Client: What surface of the target does this binder cover?

Consultant: The target is a PAS domain-containing protein from Emcibacter, possibly just one domain of it. The binder, a nanobody, covers several strands and the neighbouring helices and loops. The structures, like every gain or loss described here, are computational estimates rather than measurements.

Client: These are the sequences, each numbered sequentially rather than by an antibody scheme.

Target: MFKSPVNLSDIESNVLKELFLYWCKIRGARSIPRRKDFRPIDVPHLLPYIAMVNVEQDTKKYQIRLVGTETAEVTGKSIIGQYLDDIPGMSKSVDRFDWVVKEKLPYLYHGRLSWSEKDFLEYDALGLPFSNDNFAVNIIMAGLVYSFPSETVCEETEASCLWERFGR

Starting binder: QVQLQESGGGLVQPGGSLRLSCAASGSILEIDDLGWYRQPPGKQREWVATIFNGVLTMYADSVKGRFAISRDNAKNTVYLQMNDLKPEDTAVYYCNADKDYPQSWGQGTQVTVSS

This is the structural model for those sequences.
């Protein structure tokens, strides 16, 4: 499920709430912050959960520049320097980033982790734009946290119900 | 757009060391990301190391513990110290800088590790 505009009350993860609040803080009165407004030393505890991509202005491709340690457990650290567009299973993520570039707004997404070997998990993704000229989106920061599906609690007598939701 | 010039490549024996330099045409303090990539013979260019946002160093798994990226802000220069070199480190090494708009690349310097 895709949401924009992003309201703090829509974010269930404490990590992503803090990341969104940090993004709001560093943008100040601007609509979106500049790349240089991001300071990793101010938020070292959030770095494990993020990725950052460059938006190539002429090709509109997304080159991966940073992958935090928790994010790397899902994406693989070897993807730094690669283009998101060239990674199998990332087409829906690319579509969401295309939307960010066009609309210049954050988004929140909840869905299945279908692009990973851990496809039995759900995840929340927070997409956050950055712009150096207040016009073009140059960087997208993605926050990623994953969880077990919250709707899958079944009674013991319906164990097949639980396995169908996780195993499919 | 900043201009980048690599130097320090050459032929070295396995187990040897080499230090690459990348001189920038302007101040590197305002550059968001500074890094090194390499292109092995017959392969695509691959990431080696980055100084992200001036403070966070990151390394590809294949070089971690053997390579060290650093910078000298006064000389506007980025370095790659390469220790315990292996034949698979043979590549053209490119300096990369990312600021505001199209990232900048140097012309590359050849590193050959051969006995």
């Amino acid at each position: 499920m895709f949401k924009s505009p992003v309201n703090l009350s829509d974010i269930e993860s404490n990590v992503l709430k803090e990341l969104f609040l940090y993004w709001c803080k560093i943008r100040g009165a601007r609509s979106i912050p500049r790349r240089k407004d991001f300071r990793p030393i101010d938020v070292p505890h959030l770095l494990p959960y993020i990725a950052m991509v460059n938006v190539e202005q002429d090709t509109k491709k997304y080159q991966i520049r940073l992958v935090g340690t928790e994010t790397a457990e899902v994406t693989g650290k070897s993807i730094i320097g690669q283009y998101l567009d060239d990674i199998p299973g990332m087409s829906k993520s690319v579509d969401r980033f295309d939307w960010v570039v066009k609309e210049k707004l954050p988004y929140l997404y909840h869905g299945r982790l279908s692009w990973s070997e851990k496809d039995f998990l759900e995840y929340d993704a927070l997409g956050l734009p950055f712009s150096n000229d207040n016009f073009a989106v140059n960087i997208i920061m993605a926050g990623l946290v994953y969880s077990f599906p919250s709707e899958t609690v079944c009674e013991e007598t319906e164990a097949s119900c639980l396995w169908e939701r996780f195993g499919r | 757009q900043v201009q980048l010039q690599e130097s320090g490549g050459g032929l070295v024996q396995p187990g040897g060391s080499l230090r690459l330099s990348c001189a920038a045409s302007g101040s590197i303090l305002e550059i968001d990301d500074l890094g090194w990539y390499r292109q092995p013979p017959g392969k695509q260019r691959e990431w080696v190391a980055t100084i992200f946002n001036g403070v966070l160093t990151m390394y590809a798994d294949s070089v971690k513990g053997r390579f060290a990226i650093s910078r000298d802000n006064a000389k506007n220069t980025v370095y790659l110290q390469m220790n315990d070199l292996k034949p698979e480190d043979t590549a053209v090494y490119y300096c990369n800088a990312d600021k505001d708009y199209p990232q900048s690349w140097g012309q590359g310097t050849q590193v050959t590790v051969s006995s």

What is the predicted verdict on Y59L?

Consultant: Beneficial, so it becomes the reference, the best design so far. Neither tyrosine nor leucine at this CDR2 position holds a steady target contact. The binder's Met58 gains packing against the target's Ile80, while its Asp33 loses a salt bridge to Arg35. Any benefit seems indirect.

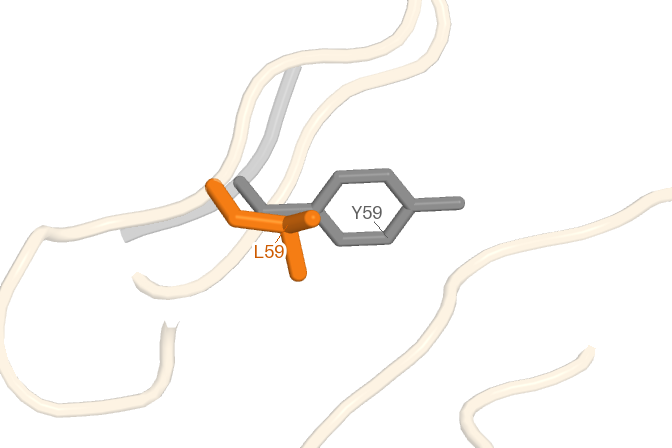
Y59L, with the old side chain gray and the new one orange; target residues, blue in the close-ups, are too distant to appear here. Throughout, dashed lines are the polar contacts of just the one model drawn; a bond that most other predictions lack is treated as absent in the text.

Client: Would you expect Y101G+P102K to loosen the binder's hold?

Consultant: No, the predicted hold tightens, and both substitutions join the reference. In CDR3, Tyr101 lies against the target's Glu56, Gln57 and Asp58, whereas glycine only grazes Asn54, Asn138 and Ile139. Lys102 brushes Asn54, where proline had no steady partner. The binder's Asp100 now reaches Asn132 and Asn138, though its Asp98 loses a salt bridge to Arg65. A more flexible loop may settle better, but neither substitution can be credited alone.

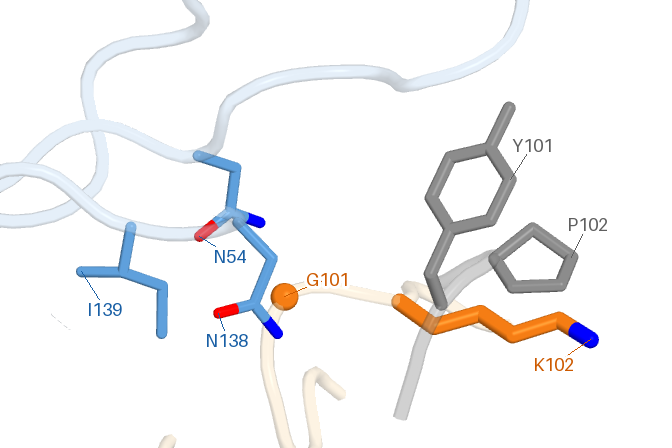
Y101G+P102K near target Asn54, Asn138 and Ile139, with the old binder laid onto the new pose.

Client: I'm curious whether F52P leaves the target bound more firmly than the reference does.

Consultant: No, much less firmly in the prediction. Phe52 in CDR2 rests on the target's Phe38, Pro40, Met52 and Leu66, and proline retains only Leu66. The binder's Asn53 also loses its contacts with Arg35 and Pro40. Proline probably leaves this hydrophobic patch underfilled.

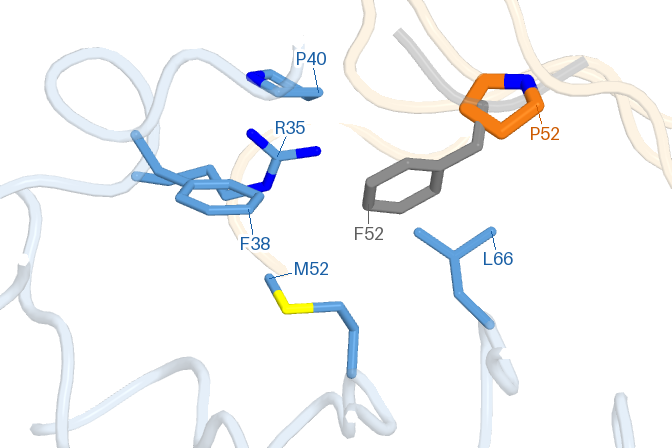
F52P beside target Arg35, Phe38, Pro40, Met52 and Leu66.

Client: If L56T were adopted, would it be worth keeping?

Consultant: No, predicted binding declines sharply. Leu56 in CDR2 only skims the target's Leu66, and threonine skims Pro40 and Leu47. These nonpolar neighbours may suit leucine better, but such light contacts hardly explain so large a loss.

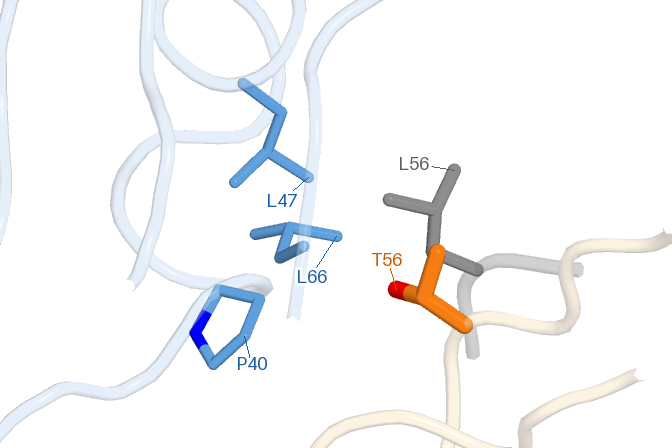
L56T near target Pro40, Leu47 and Leu66.

Client: Would the N53Y+L59I variant be preferred over the reference?

Consultant: No, the reference is predicted to bind far better. In CDR2, Asn53 hydrogen-bonds to the target's Arg35 and rests on Pro40. Tyrosine bonds to the Arg35 backbone and adds packing on Arg35 and Phe38, while the Ile59 backbone gains a bond to Lys77. However, the binder's Phe52 loses Met52, and its Asp100 loses Asn138. The new ring may crowd Phe52, though the two substitutions cannot be separated.

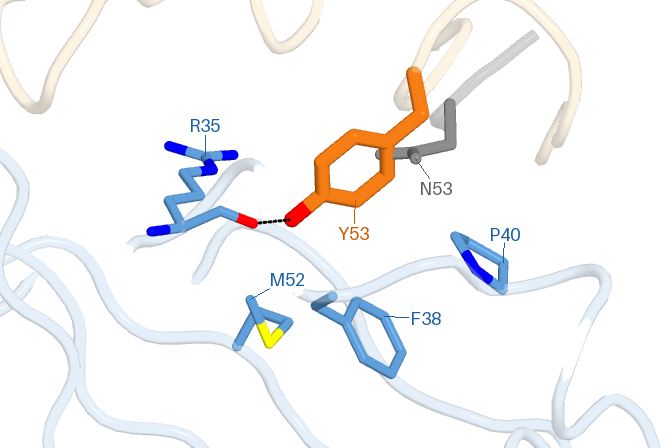
N53Y beside target Arg35, Phe38, Pro40 and Met52.

Client: What is the verdict on F52D+N53V?

Consultant: Strongly detrimental, by prediction. Asp52 forms a salt bridge with the target's Arg35 but keeps only Leu66 from the hydrophobic patch. Val53 has no side-chain group for hydrogen bonding and scarcely reaches Arg35. The new charge pair apparently cannot repay the combined losses.

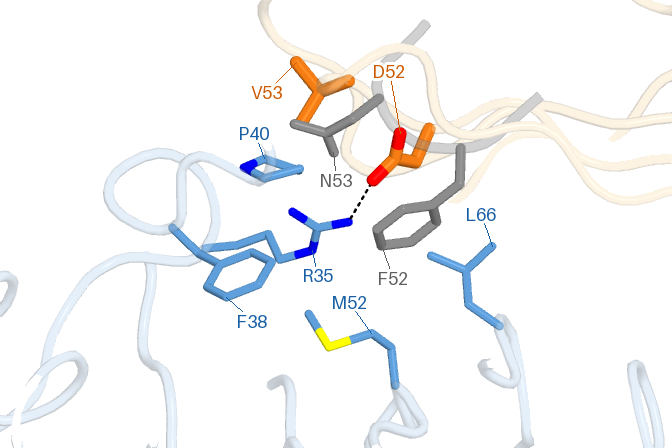
F52D+N53V beside target Arg35, Phe38, Pro40, Met52 and Leu66.

Client: Would you expect D32Y+L56F to loosen the hold?

Consultant: Yes, it loosens in the model. Asp32 in CDR1 forms a salt bridge with the target's Arg35, whereas tyrosine merely lies against Arg35 and Lys36. Phe56 trades leucine's faint Leu66 contact for packing on Pro40 and Leu47. The lost charge pair is a plausible cause, but it is not isolated.

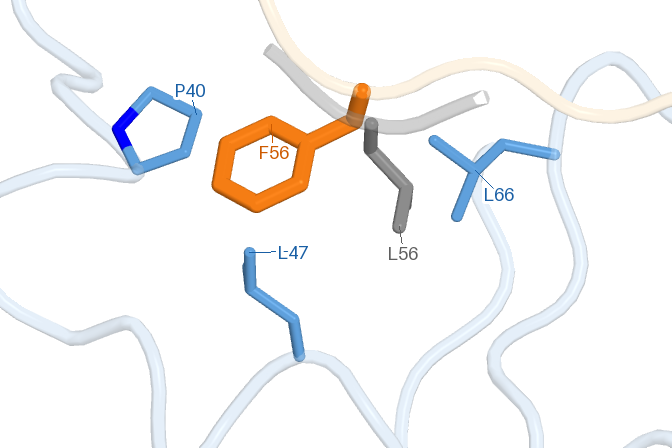
L56F near target Pro40, Leu47 and Leu66.

Client: I would appreciate your insight on whether D33A binds more firmly than the reference.

Consultant: No, it is predicted to bind far less firmly. Asp33 in CDR1 makes a salt bridge with the target's Arg65, which alanine cannot do. The variant has no reliable modelled placement, so its contacts are unknown.

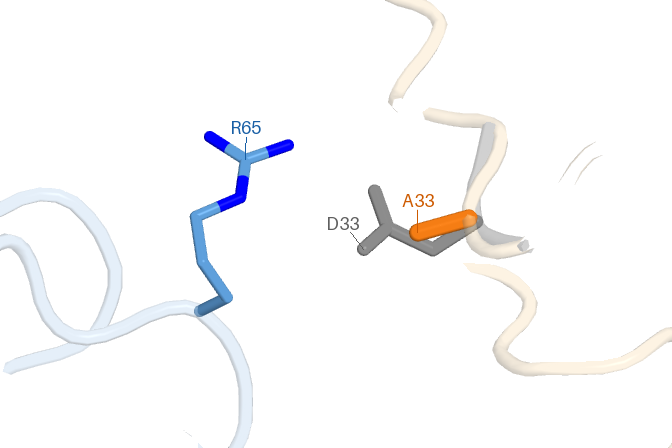
D33A near target Arg65.

Client: Would D33E be worth keeping?

Consultant: No, computed binding falls steeply. Glutamate keeps the salt bridge to the target's Arg65 and adds one to Arg35, while the binder's Asp100 loses its backbone bond to Asn138. The contacts do not readily explain this. Together with alanine, it suggests that both aspartate's charge and its length matter.

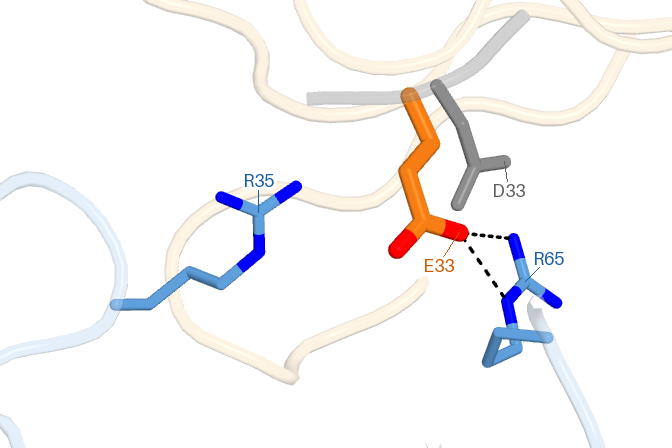
D33E beside target Arg35 and Arg65.

Client: Would the F52L variant be preferred for engaging the target?

Consultant: No, the reference is expected to bind better. Leucine keeps the target's Pro40 and Leu66 but gives up Phe38 and Met52, and the binder's Met58 slips off Ile80. Being hydrophobic seems insufficient without the ring's breadth.

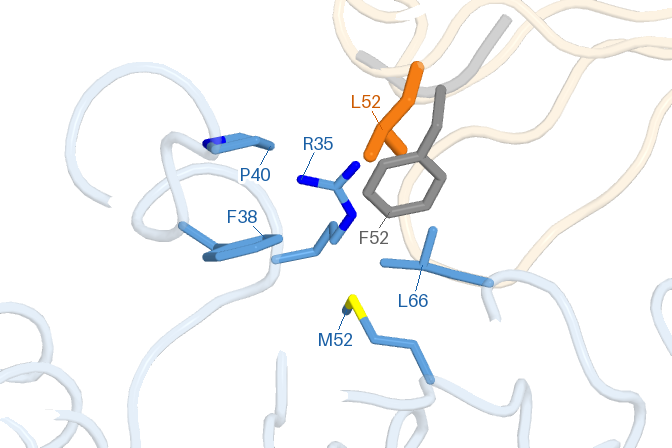
F52L beside target Arg35, Phe38, Pro40, Met52 and Leu66.

Client: And the verdict on D98E?

Consultant: Heavily detrimental in the prediction. Asp98 in CDR3 hydrogen-bonds to the target's Asn54 and lies against Arg65. Glutamate touches both and gains a salt bridge to Arg35, but loses the hydrogen bond. The binder's Asn53 and Asp100 also lose their packing on Pro40 and Asn132, so the extra length may disturb the fit.

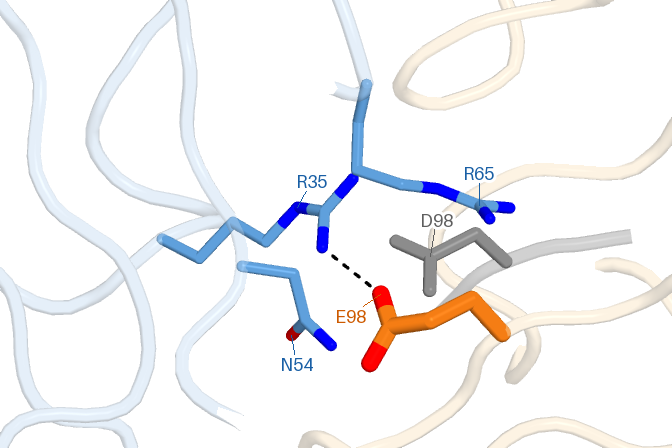
D98E beside target Arg35, Asn54 and Arg65.

Client: Would you expect D98W to loosen the hold?

Consultant: Yes, the modelled hold loosens. Tryptophan spreads over the target's Asn54, Glu56, Gln63 and Arg65, hydrogen-bonding to Gln63 instead of Asn54. Meanwhile, the binder's Asp100 loses Asn132 and Asn138, and its Asn53 loses Pro40. The added bulk seems to gain local contact at the expense of the wider interface.

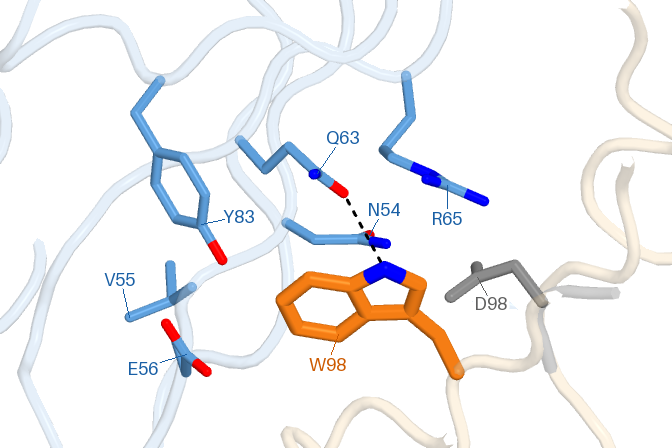
D98W among target Asn54, Glu56, Gln63 and Arg65.

Client: I'm curious whether F52I leaves the target bound more firmly.

Consultant: No, less firmly, as computed. Of the patch that phenylalanine covers, isoleucine reaches only the target's Leu66. The binder's Asp33 and Asp98 gain salt bridges to Arg35 and Arg65 respectively, but these apparently cannot replace the ring's packing.

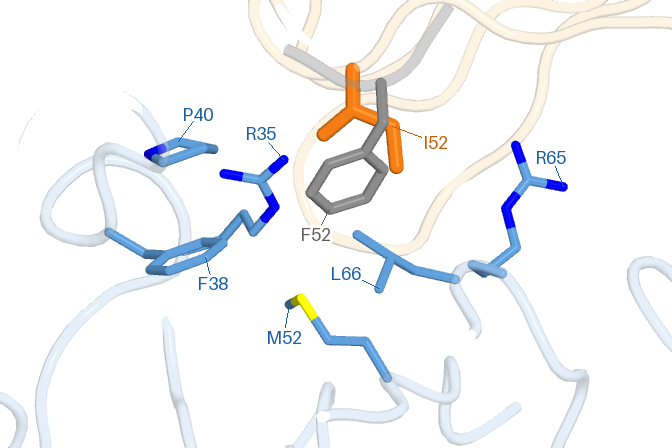
F52I beside target Phe38, Pro40, Met52 and Leu66.

Client: If D98Y were adopted, would it be worth keeping?

Consultant: No, predicted binding declines greatly. Tyrosine rests on the target's Asn54 without aspartate's hydrogen bond or Arg65 contact, and the binder's Asp100 again loses Asn132 and Asn138. It may disturb the loop as tryptophan does, with less new contact to compensate.

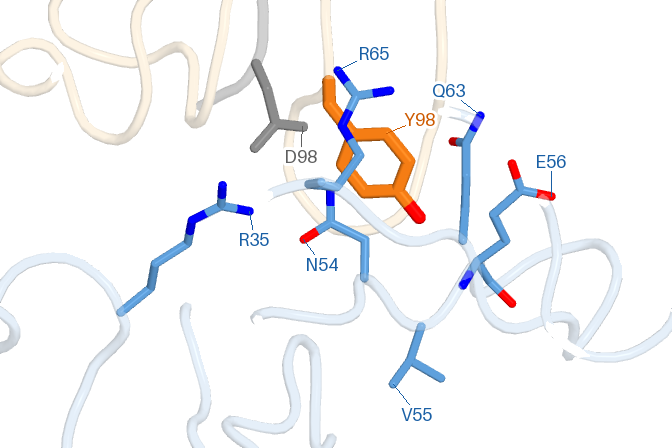
D98Y near target Asn54, Glu56, Gln63 and Arg65.

Client: Would the N96W variant be preferred over the reference?

Consultant: No, the prediction favors the reference. Asn96 in CDR3 hydrogen-bonds to the target's Arg65, whereas tryptophan only presses against it. The binder's Asp98 also loses its bond to Asn54, and its Asp100 comes off Asn132. A compact polar group probably suits this spot better.

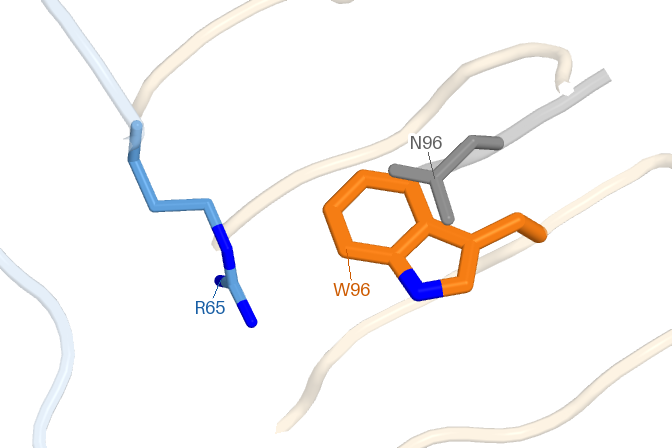
N96W beside target Arg65.

Client: What is the verdict on D32G+N53H?

Consultant: Severely detrimental, by prediction. Asp32 and Asn53 both engage the target's Arg35, through a salt bridge and a hydrogen bond. Replacing both may release that arginine, but the variant's placement is too uncertain to read contacts from, and neither substitution is isolated.

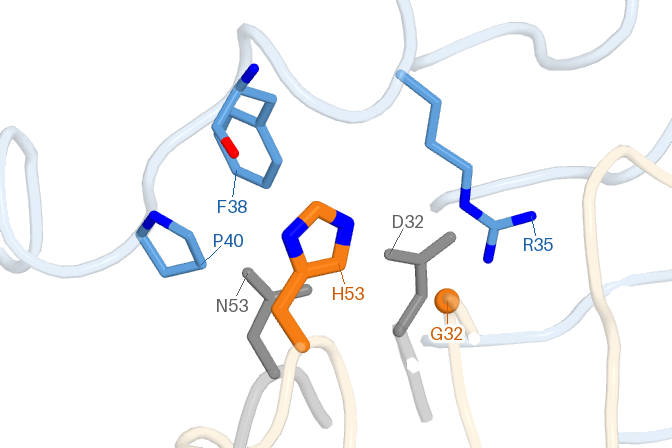
D32G+N53H near target Arg35, Phe38 and Pro40.

Client: Would you expect D98G to loosen the hold?

Consultant: No, the predicted hold tightens, and this becomes the reference. Glycine gives up aspartate's hydrogen bond and only grazes the target's Asn54 and Arg65, while the binder's Asp100 loses its backbone bond to Asn138. The contacts do not explain the gain. Since every larger replacement fares worse, relief of crowding or loop strain is a reasonable inference.

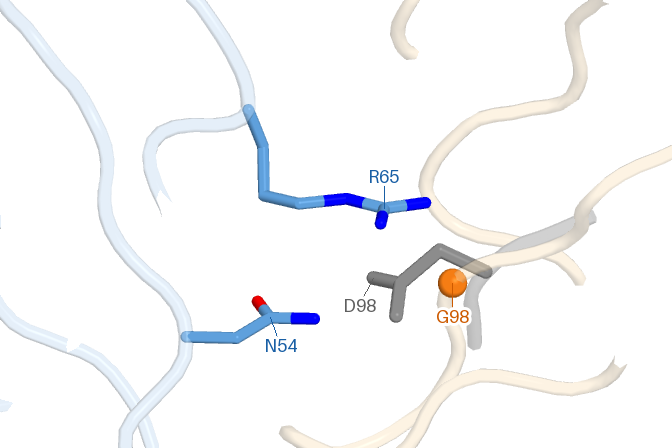
D98G near target Asn54 and Arg65.

Client: Which design is best overall?

Consultant: The one carrying Y59L+D98G+Y101G+P102K. It is predicted to bind far better than the start, with a confidently modelled interface.

Final binder: QVQLQESGGGLVQPGGSLRLSCAASGSILEIDDLGWYRQPPGKQREWVATIFNGVLTMLADSVKGRFAISRDNAKNTVYLQMNDLKPEDTAVYYCNAGKDGKQSWGQGTQVTVSS

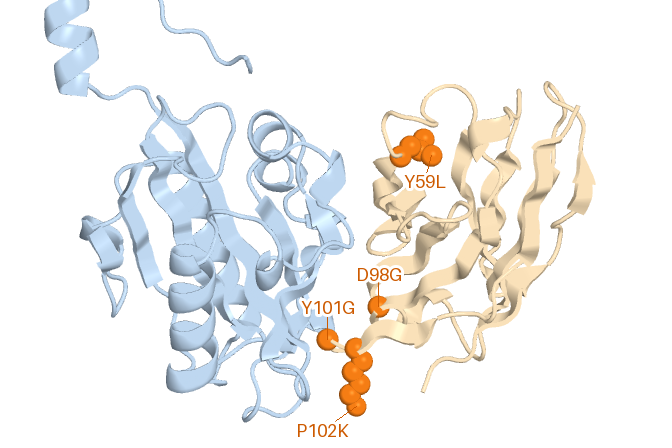
The final complex, with the target pale blue, the binder pale orange and side chains that differ from the start shown as orange spheres.

Client: So what does this target want from a binder?

Consultant: The predictions favor compact polar partners for two target arginines: the binder's Asp32 and Asn53 for Arg35, and its Asp33 and Asn96 for Arg65, supported by Gln103. They favor phenylalanine at binder position 52 to cover the patch around the target's Phe38, Met52 and Leu66, with leucines at 56 and 59. The binder's Trp47 and Met58 on Ile80, and its Asp61 pairing with Lys77, extend the modelled interface, though none of them is varied.

In CDR3, the predictions favor glycine at 98 and the Gly101 and Lys102 pair, with Asp100 meeting the target's Asn132. They argue against shrinking Phe52, shortening or lengthening Asp33, threonine at 56, and added bulk at 96 or 98. Extra salt bridges appear in several variants predicted to bind worse, so avoid pursuing them at the expense of fit.